# Mutating a helical minibinder against a cellobiose transporter subunit

A tyrosine is the lone aromatic residue in this binding site, surrounded by leucines, methionines, small polar residues and a few charges. It belongs to the target, PTS cellobiose transporter subunit IIB from an unclassified Enterococcus, whose sequence here may cover just one domain. All structures and binding effects below are computed predictions, with no laboratory measurement behind them.

Target sequence: MEKVVFIDRSTLAGSLIKIFARNIQMLSEDQISVTVLTPERLASYRFSQEKIVLVDPLLSLTDPMIHQTIPPRIKRLSFPAKHYSGMNTEGILELIQQA

Starting binder, 63 residues: SERARRRAEDEEEAENVRILIAEQKEILNAPEGRYSPAKRDQARRSLRDGEKLLADILAELAR

This is the structural model for those sequences.
């Protein structure tokens, strides 16, 4: 089982990032576990064996709340805007698997 | 300003959600056999969640 983190700009109960997370877990038959965090909650999150962090394309990877709180050993990328707006779950899954 | 930035981000997110909704509707309206039952199930859930999310974003923008 691989662990990944998605960083979500939204504080609402729902978001595109949360929809992606559910769909990734279903598509991978729970072989990928997704934790969804806001930048605020990221500050208290304890990383362990997470493979990659995918960040909402509306956030900046250089934002101090994001850049400085993710351990350097963990790969970080923005969601590709093309896959994000079109809900290309398969493309995101492939990205996670090839990390 | 911070308020203007947040509104612009919310407007962009609303547009992204509209695109998601259109894509899910396309899957659900496709001819039988084009998509698996699992893919159609995922599309139904994503459409439901997308429509509620859009309503929530638009309510935020109206404040």
């Amino acid at each position: 089982m691989e662990k990944v983190v998605f960083i979500d700009r939204s504080t609402l109960a729902g978001s595109l990032i949360k929809i992606f997370a559910r769909n990734i877990q279903m598509l991978s038959e729970d072989q990928i576990s997704v934790t969804v965090l806001t930048p605020e909650r990221l500050a208290s999150y304890r990383f362990s064996q997470e493979k990659i962090v995918l960040v909402d394309p509306l956030l900046s990877l250089t934002d101090p709340m994001i850049h400085q709180t993710i351990p350097p050993r963990i790969k970080r990328l923005s969601f590709p805007a093309k896959h994000y707006s079109g809900m290309n779950t398969e493309g995101i899954l492939e990205l996670i698997q090839q990390a | 300003s911070e308020r203007a930035r947040r509104r612009a981000e919310d407007e962009e997110e609303a547009e992204n959600v509209r695109i998601l909704i259109a894509e899910q509707k396309e899957i659900l309206n496709a001819p039988e056999g084009r998509y698996s039952p699992a893919k159609r199930d995922q599309a139904r859930r994503s459409l439901r969640d997308g429509e509620k999310l859009l309503a929530d974003i638009l309510a935020e923008l109206a404040r």

The binder meets the target with two helices. Helix 1 runs past the target's R9, L58, L16 and Y84 to M87, while helix 2 faces its I19, R22, N23, M26 and E90. Each mutant is built on the baseline, the best design so far, and compared with it. Mutations always refer to binder residues.

## E12→I

Predicted binding is improved. Position 12 in helix 1 rests against the target's loop residue L58, both as glutamate and as isoleucine. With the partner unchanged, the likely explanation is that a branched hydrocarbon suits a leucine neighbor better than a charged side chain does. This mutant becomes the baseline.

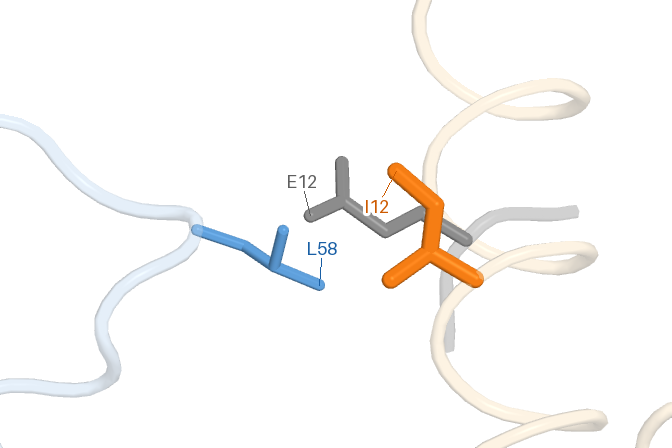
E12→I beside the target's L58, with the old side chain in gray, the new one in orange and target residues in blue. Throughout, dashed lines are the polar contacts of just the one model drawn; the description keeps to bonds found in a majority of the models.

## E13→D

This mutation sharply reduces predicted binding. E13, in helix 1, lies against the target's L16 and hydrogen-bonds to its Y84, despite being near the like-charged target D56. Aspartate, one carbon shorter, gives up those contacts and pairs with the target's R9, while binder D10 loses its own salt bridge to that arginine. Keeping the charge without the reach appears insufficient.

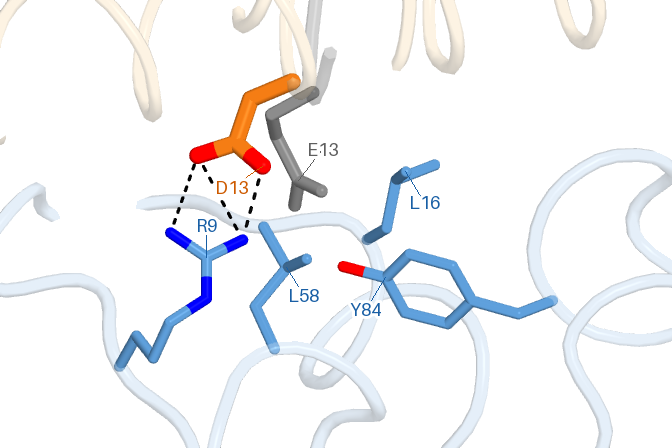
E13→D with the target's R9, L16, L58 and Y84.

## E13→M

Predicted binding is again much reduced. Methionine has roughly glutamate's length and removes the charge near the target's D56, but it cannot make the same hydrogen bond to the target's Y84. The mutant has no reliably modelled placement, so the value of glutamate's polar tip can only be inferred. E13 stays.

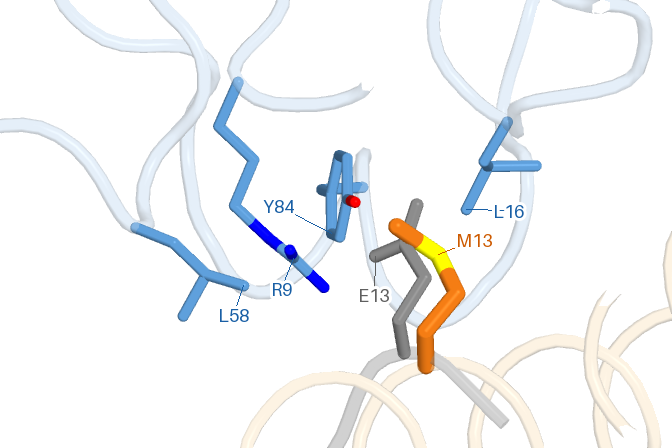
E13→M shown among target residues R9, L16, L58 and Y84.

## E9→R, Q42→Y and D56→Y

Together these reduce predicted binding steeply. In the baseline, E9 of helix 1 forms a salt bridge with the target's R9. On helix 2, Q42 touches the target's N23 and binder D56 grazes the target's L12. Arginine facing arginine could repel, and the tyrosines add bulk, but the mutant's placement is uncertain and no single mutation can be blamed.

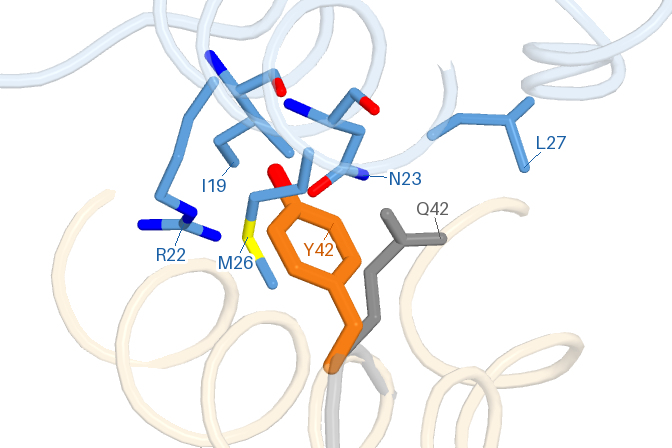
Q42→Y, with the mutant superimposed on the baseline's pose, near the target's I19, R22, N23, M26 and L27.

## L53→E

A large reduction in predicted binding follows. L53, in helix 2, covers the target's G14, S15 and L16, where a loop leads into a helix. The glutamate mutant yields no dependable arrangement of the complex. Plausibly, a carboxylate here would have to shed water without finding a positive partner, a cost that leucine avoids.

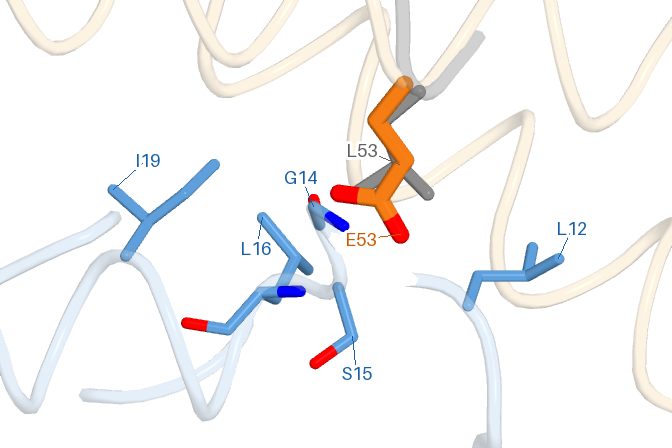
L53→E by the target's L12, G14, S15, L16 and I19.

## D49→I

Predicted binding is greatly reduced. D49 of helix 2 both leans on the target's I19 and forms a salt bridge with its R22. Isoleucine might suit the first partner but has no charge to offer the second. The mutant cannot be positioned with confidence, so the lost ion pair remains a likely cause only.

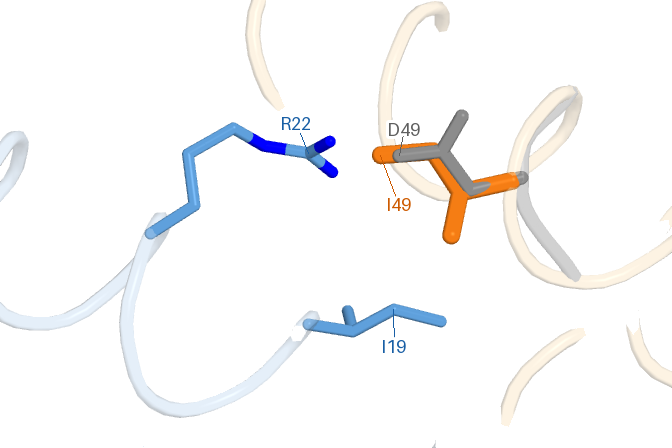
D49→I near the target's I19 and R22, with the mutant overlaid on the baseline's pose.

## S46→Q

The mutant shows reduced predicted binding. S46, in helix 2, hydrogen-bonds to the target's R22 and N23, and glutamine keeps only the bond to N23. Elsewhere, binder L20 leaves the target's L16 and binder K39 loses its salt bridge to the target's E90. The longer side chain may disturb how the helices sit.

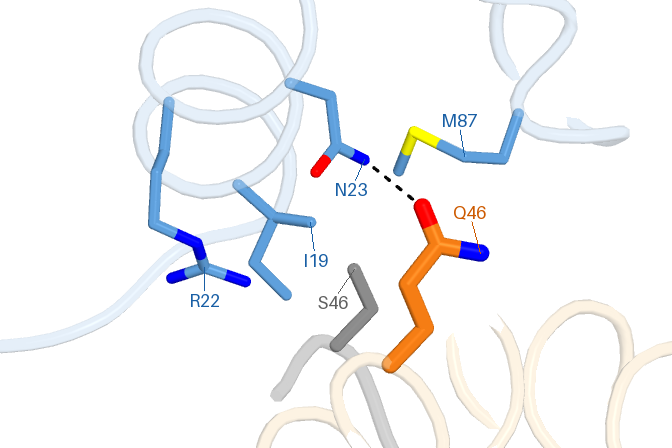
S46→Q with the target's I19, R22, N23 and M87.

## K39→Y

Here predicted binding is heavily reduced. K39 in helix 2 forms a salt bridge with the target's E90, which a neutral tyrosine cannot reproduce. No trustworthy binding geometry emerges for the mutant, but the result suggests that this acidic partner favors a positive charge opposite it.

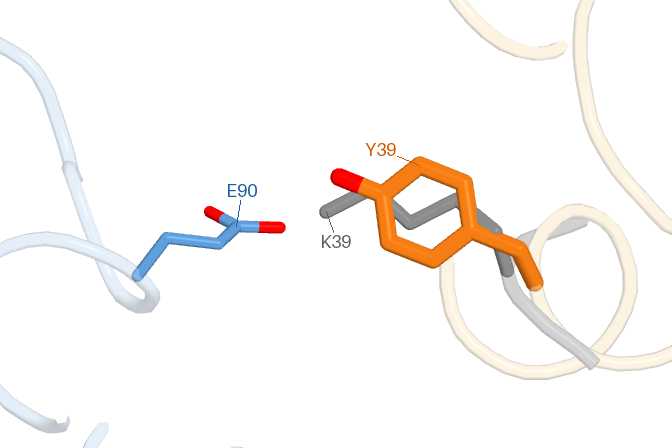
K39→Y and the target's E90, with the mutant placed on the baseline's pose.

## D10→H

Predicted binding is reduced by a wide margin. D10 in helix 1 pairs with the target's R9, whereas histidine only brushes the target's L12. Binder E13 gains a hydrogen bond to the backbone of target L16, but binder I12 and E23 lose touch with the target's L58 and G86. Losing the link to the arginine may unsettle much of helix 1.

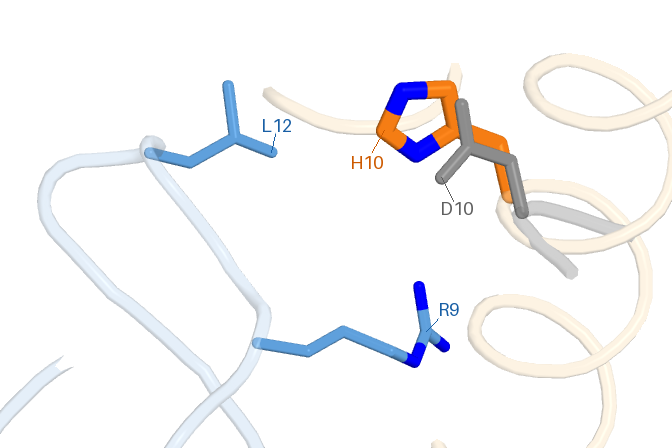
D10→H beside the target's R9 and L12.

## E13→S

Serine reduces predicted binding. The binder adopts a different pose, in which S13 makes only glancing contact with the target's L61, in place of glutamate's contacts with target L16 and Y84. Although serine can form hydrogen bonds, it is probably too short to reach the tyrosine from the original position.

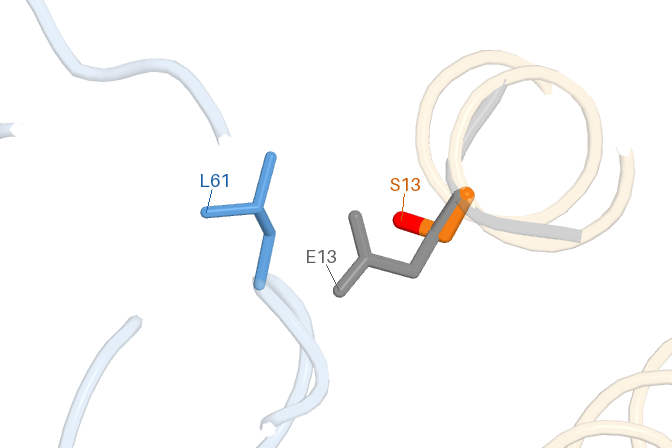
E13→S near the target's L61, with the old binder superimposed on the new pose.

## S46→G

Predicted binding is strongly reduced. Without a side chain, position 46 loses its hydrogen bonds to the target's R22 and N23 and makes no consistent contact. Binder Q42 also slips off that asparagine. Glycine tends to destabilize helices too, so considered alongside the glutamine mutant, this position seems to need a small polar group.

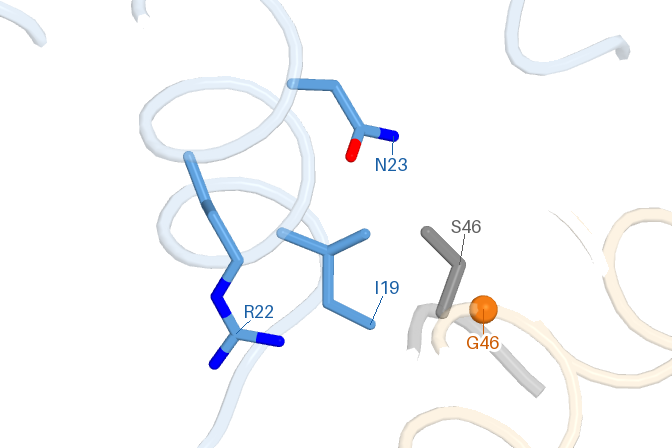
S46→G opposite the target's I19, R22 and N23.

## E23→L

This mutant's predicted binding is reduced. Binder position 23, in helix 1, lies against the target's G86 with either side chain, so the contacts do not explain the loss. Unlike at position 12, exchanging glutamate for a hydrocarbon brings no benefit, and E23 is retained.

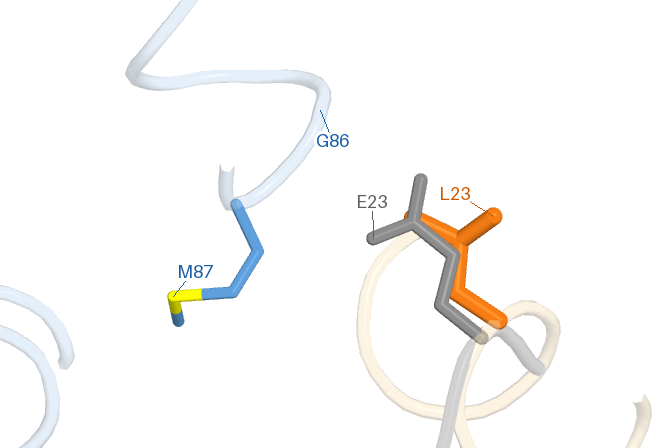
E23→L next to the target's G86 and M87.

## Q42→M

Methionine improves predicted binding. Glutamine at this helix 2 position touches the target's N23, and methionine keeps that contact while extending to the target's M26 and L27. A flexible, nonpolar chain probably suits this hydrophobic patch. Binder E60 also gains contact with the target's L12, and binder R45 no longer sits near the like charge of target R22. M42 joins I12 in the baseline.

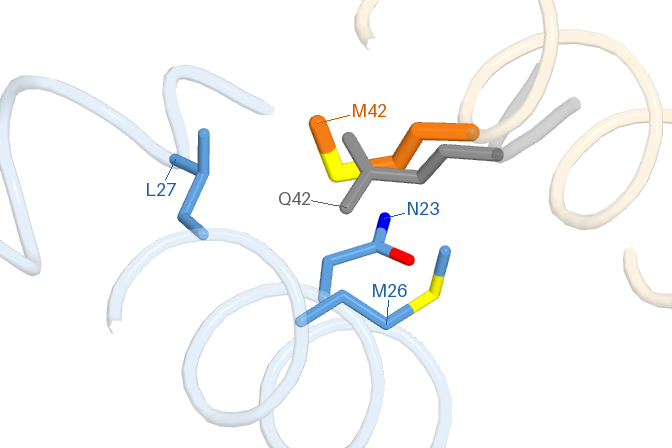
Q42→M with the target's N23, M26 and L27.

## Q24→R, S46→G and E60→D

The combination leaves predicted binding much reduced. In the baseline, binder Q24 of helix 1 skims the target's M87, while S46 and E60 of helix 2 meet the target's N23 and L12, respectively. The mutant's position on the target is unresolved. S46→G is damaging alone and could account for the result, leaving the other mutations unjudged.

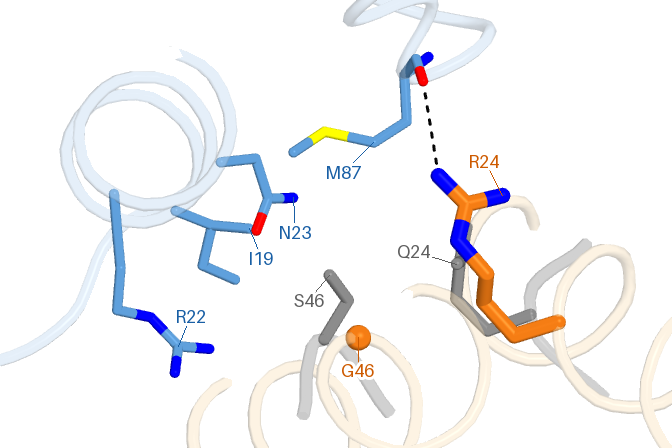
S46→G and Q24→R with the target's I19, R22, N23 and M87.

## D10→N, L20→M and A38→L

Predicted binding is improved with this trio. In helix 1, N10 replaces the salt bridge to the target's R9 with a hydrogen bond, preserving a link that histidine loses. M20 keeps leucine's contacts with the target's L16 and M87, drops the target's I19, and forms a backbone-to-backbone hydrogen bond with its S85. In helix 2, L38 reaches the target's M26 and L27, where alanine has no lasting contact.

Binder I19 and R45 also gain contact with the target's S85 and R22, respectively, while binder E9 loses some packing against target R9. Fuller hydrophobic coverage may help, but the mutations are not tested separately. All three enter the baseline.

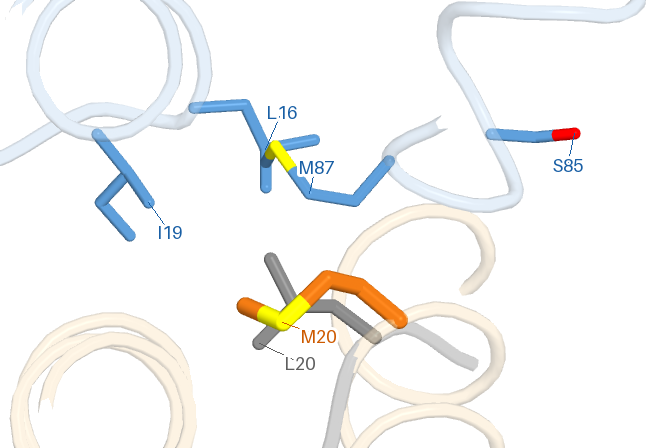
L20→M among the target's L16, I19, S85 and M87.

## E13→L, N16→T and K39→R

These mutations greatly reduce predicted binding. Binder L13 still touches the target's L16 but loses Y84. Binder T16, also in helix 1, keeps asparagine's contacts with target Y84 and S85 and adds L16, while R39 preserves the salt bridge to target E90. Binder I12 and I19 come away from the target's L58 and S85. The other position 13 mutants make E13→L the main suspect, though it is not isolated here.

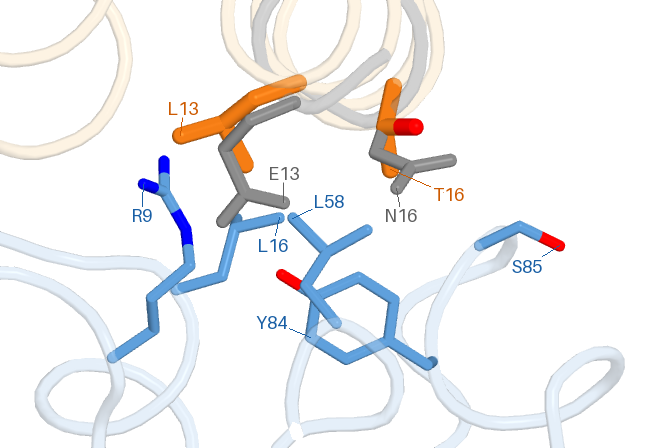
E13→L and N16→T with the target's R9, L16, L58, Y84 and S85.

## M42→H

Histidine markedly reduces predicted binding. In the current baseline, M42 spans the target's N23, M26, L27 and T89, whereas H42 retains only M26 and L27. Binder L38 also loses the target's L27, and binder R45 its R22. A rigid, polar ring probably follows this surface less closely than methionine can.

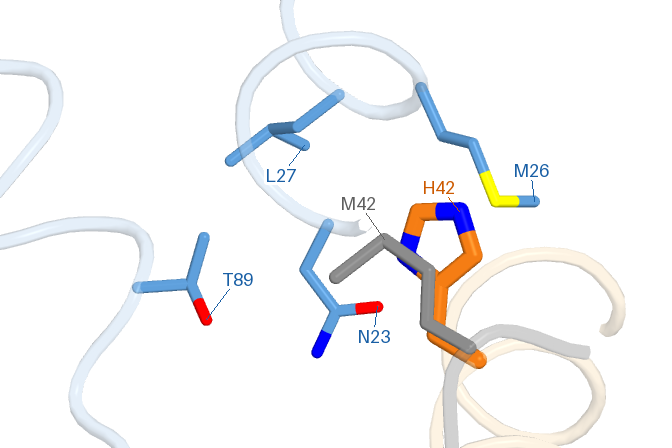
M42→H against the target's N23, M26, L27 and T89.

## The final design

The best design carries D10→N, E12→I, L20→M, A38→L and Q42→M. Its predicted binding is much improved over the start, and its interface is modelled with confidence.

Final sequence: SERARRRAENEIEAENVRIMIAEQKEILNAPEGRYSPLKRDMARRSLRDGEKLLADILAELAR

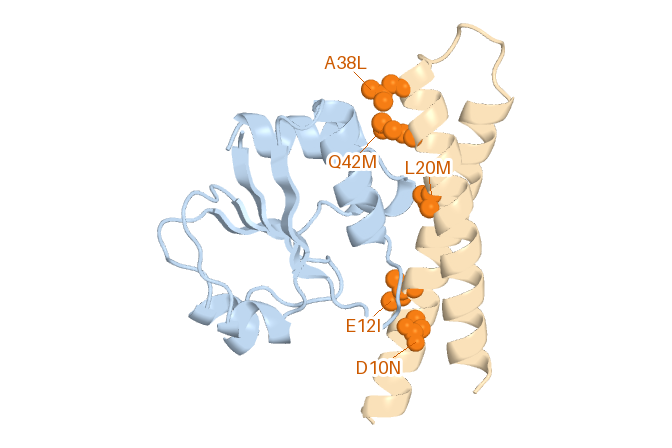
The final complex, with the target in pale blue, the binder in pale orange and the side chains that differ from the start as orange spheres.

## What this target wants

On helix 1, the predictions favor glutamate at position 13, long and polar enough to hydrogen-bond to the target's Y84 even with a like charge nearby. They also favor isoleucine at 12 against the target's L58, and a polar link from position 10 to the target's R9, supplied by aspartate or asparagine. Binder E9 pairs with the same arginine, and methionine at 20 is compatible with the target's L16 and M87.

On helix 2, the favored pattern is a small hydroxyl at 46 for the target's R22 and N23, an acid at 49 for its R22, a positive charge at 39 for its E90, and leucine at 53 over its G14 and S15. Methionine at 42 covers the target's M26 and L27, joined by leucine at 38, whose individual contribution is unknown.

The predictions argue against shortening or neutralizing E13, enlarging S46 or stripping its side chain, adding a negative charge at 53, placing histidine at 10 or 42, and putting leucine at 23. Added hydrophobicity is favored where it meets nonpolar target side chains without sacrificing a hydrogen bond or salt bridge.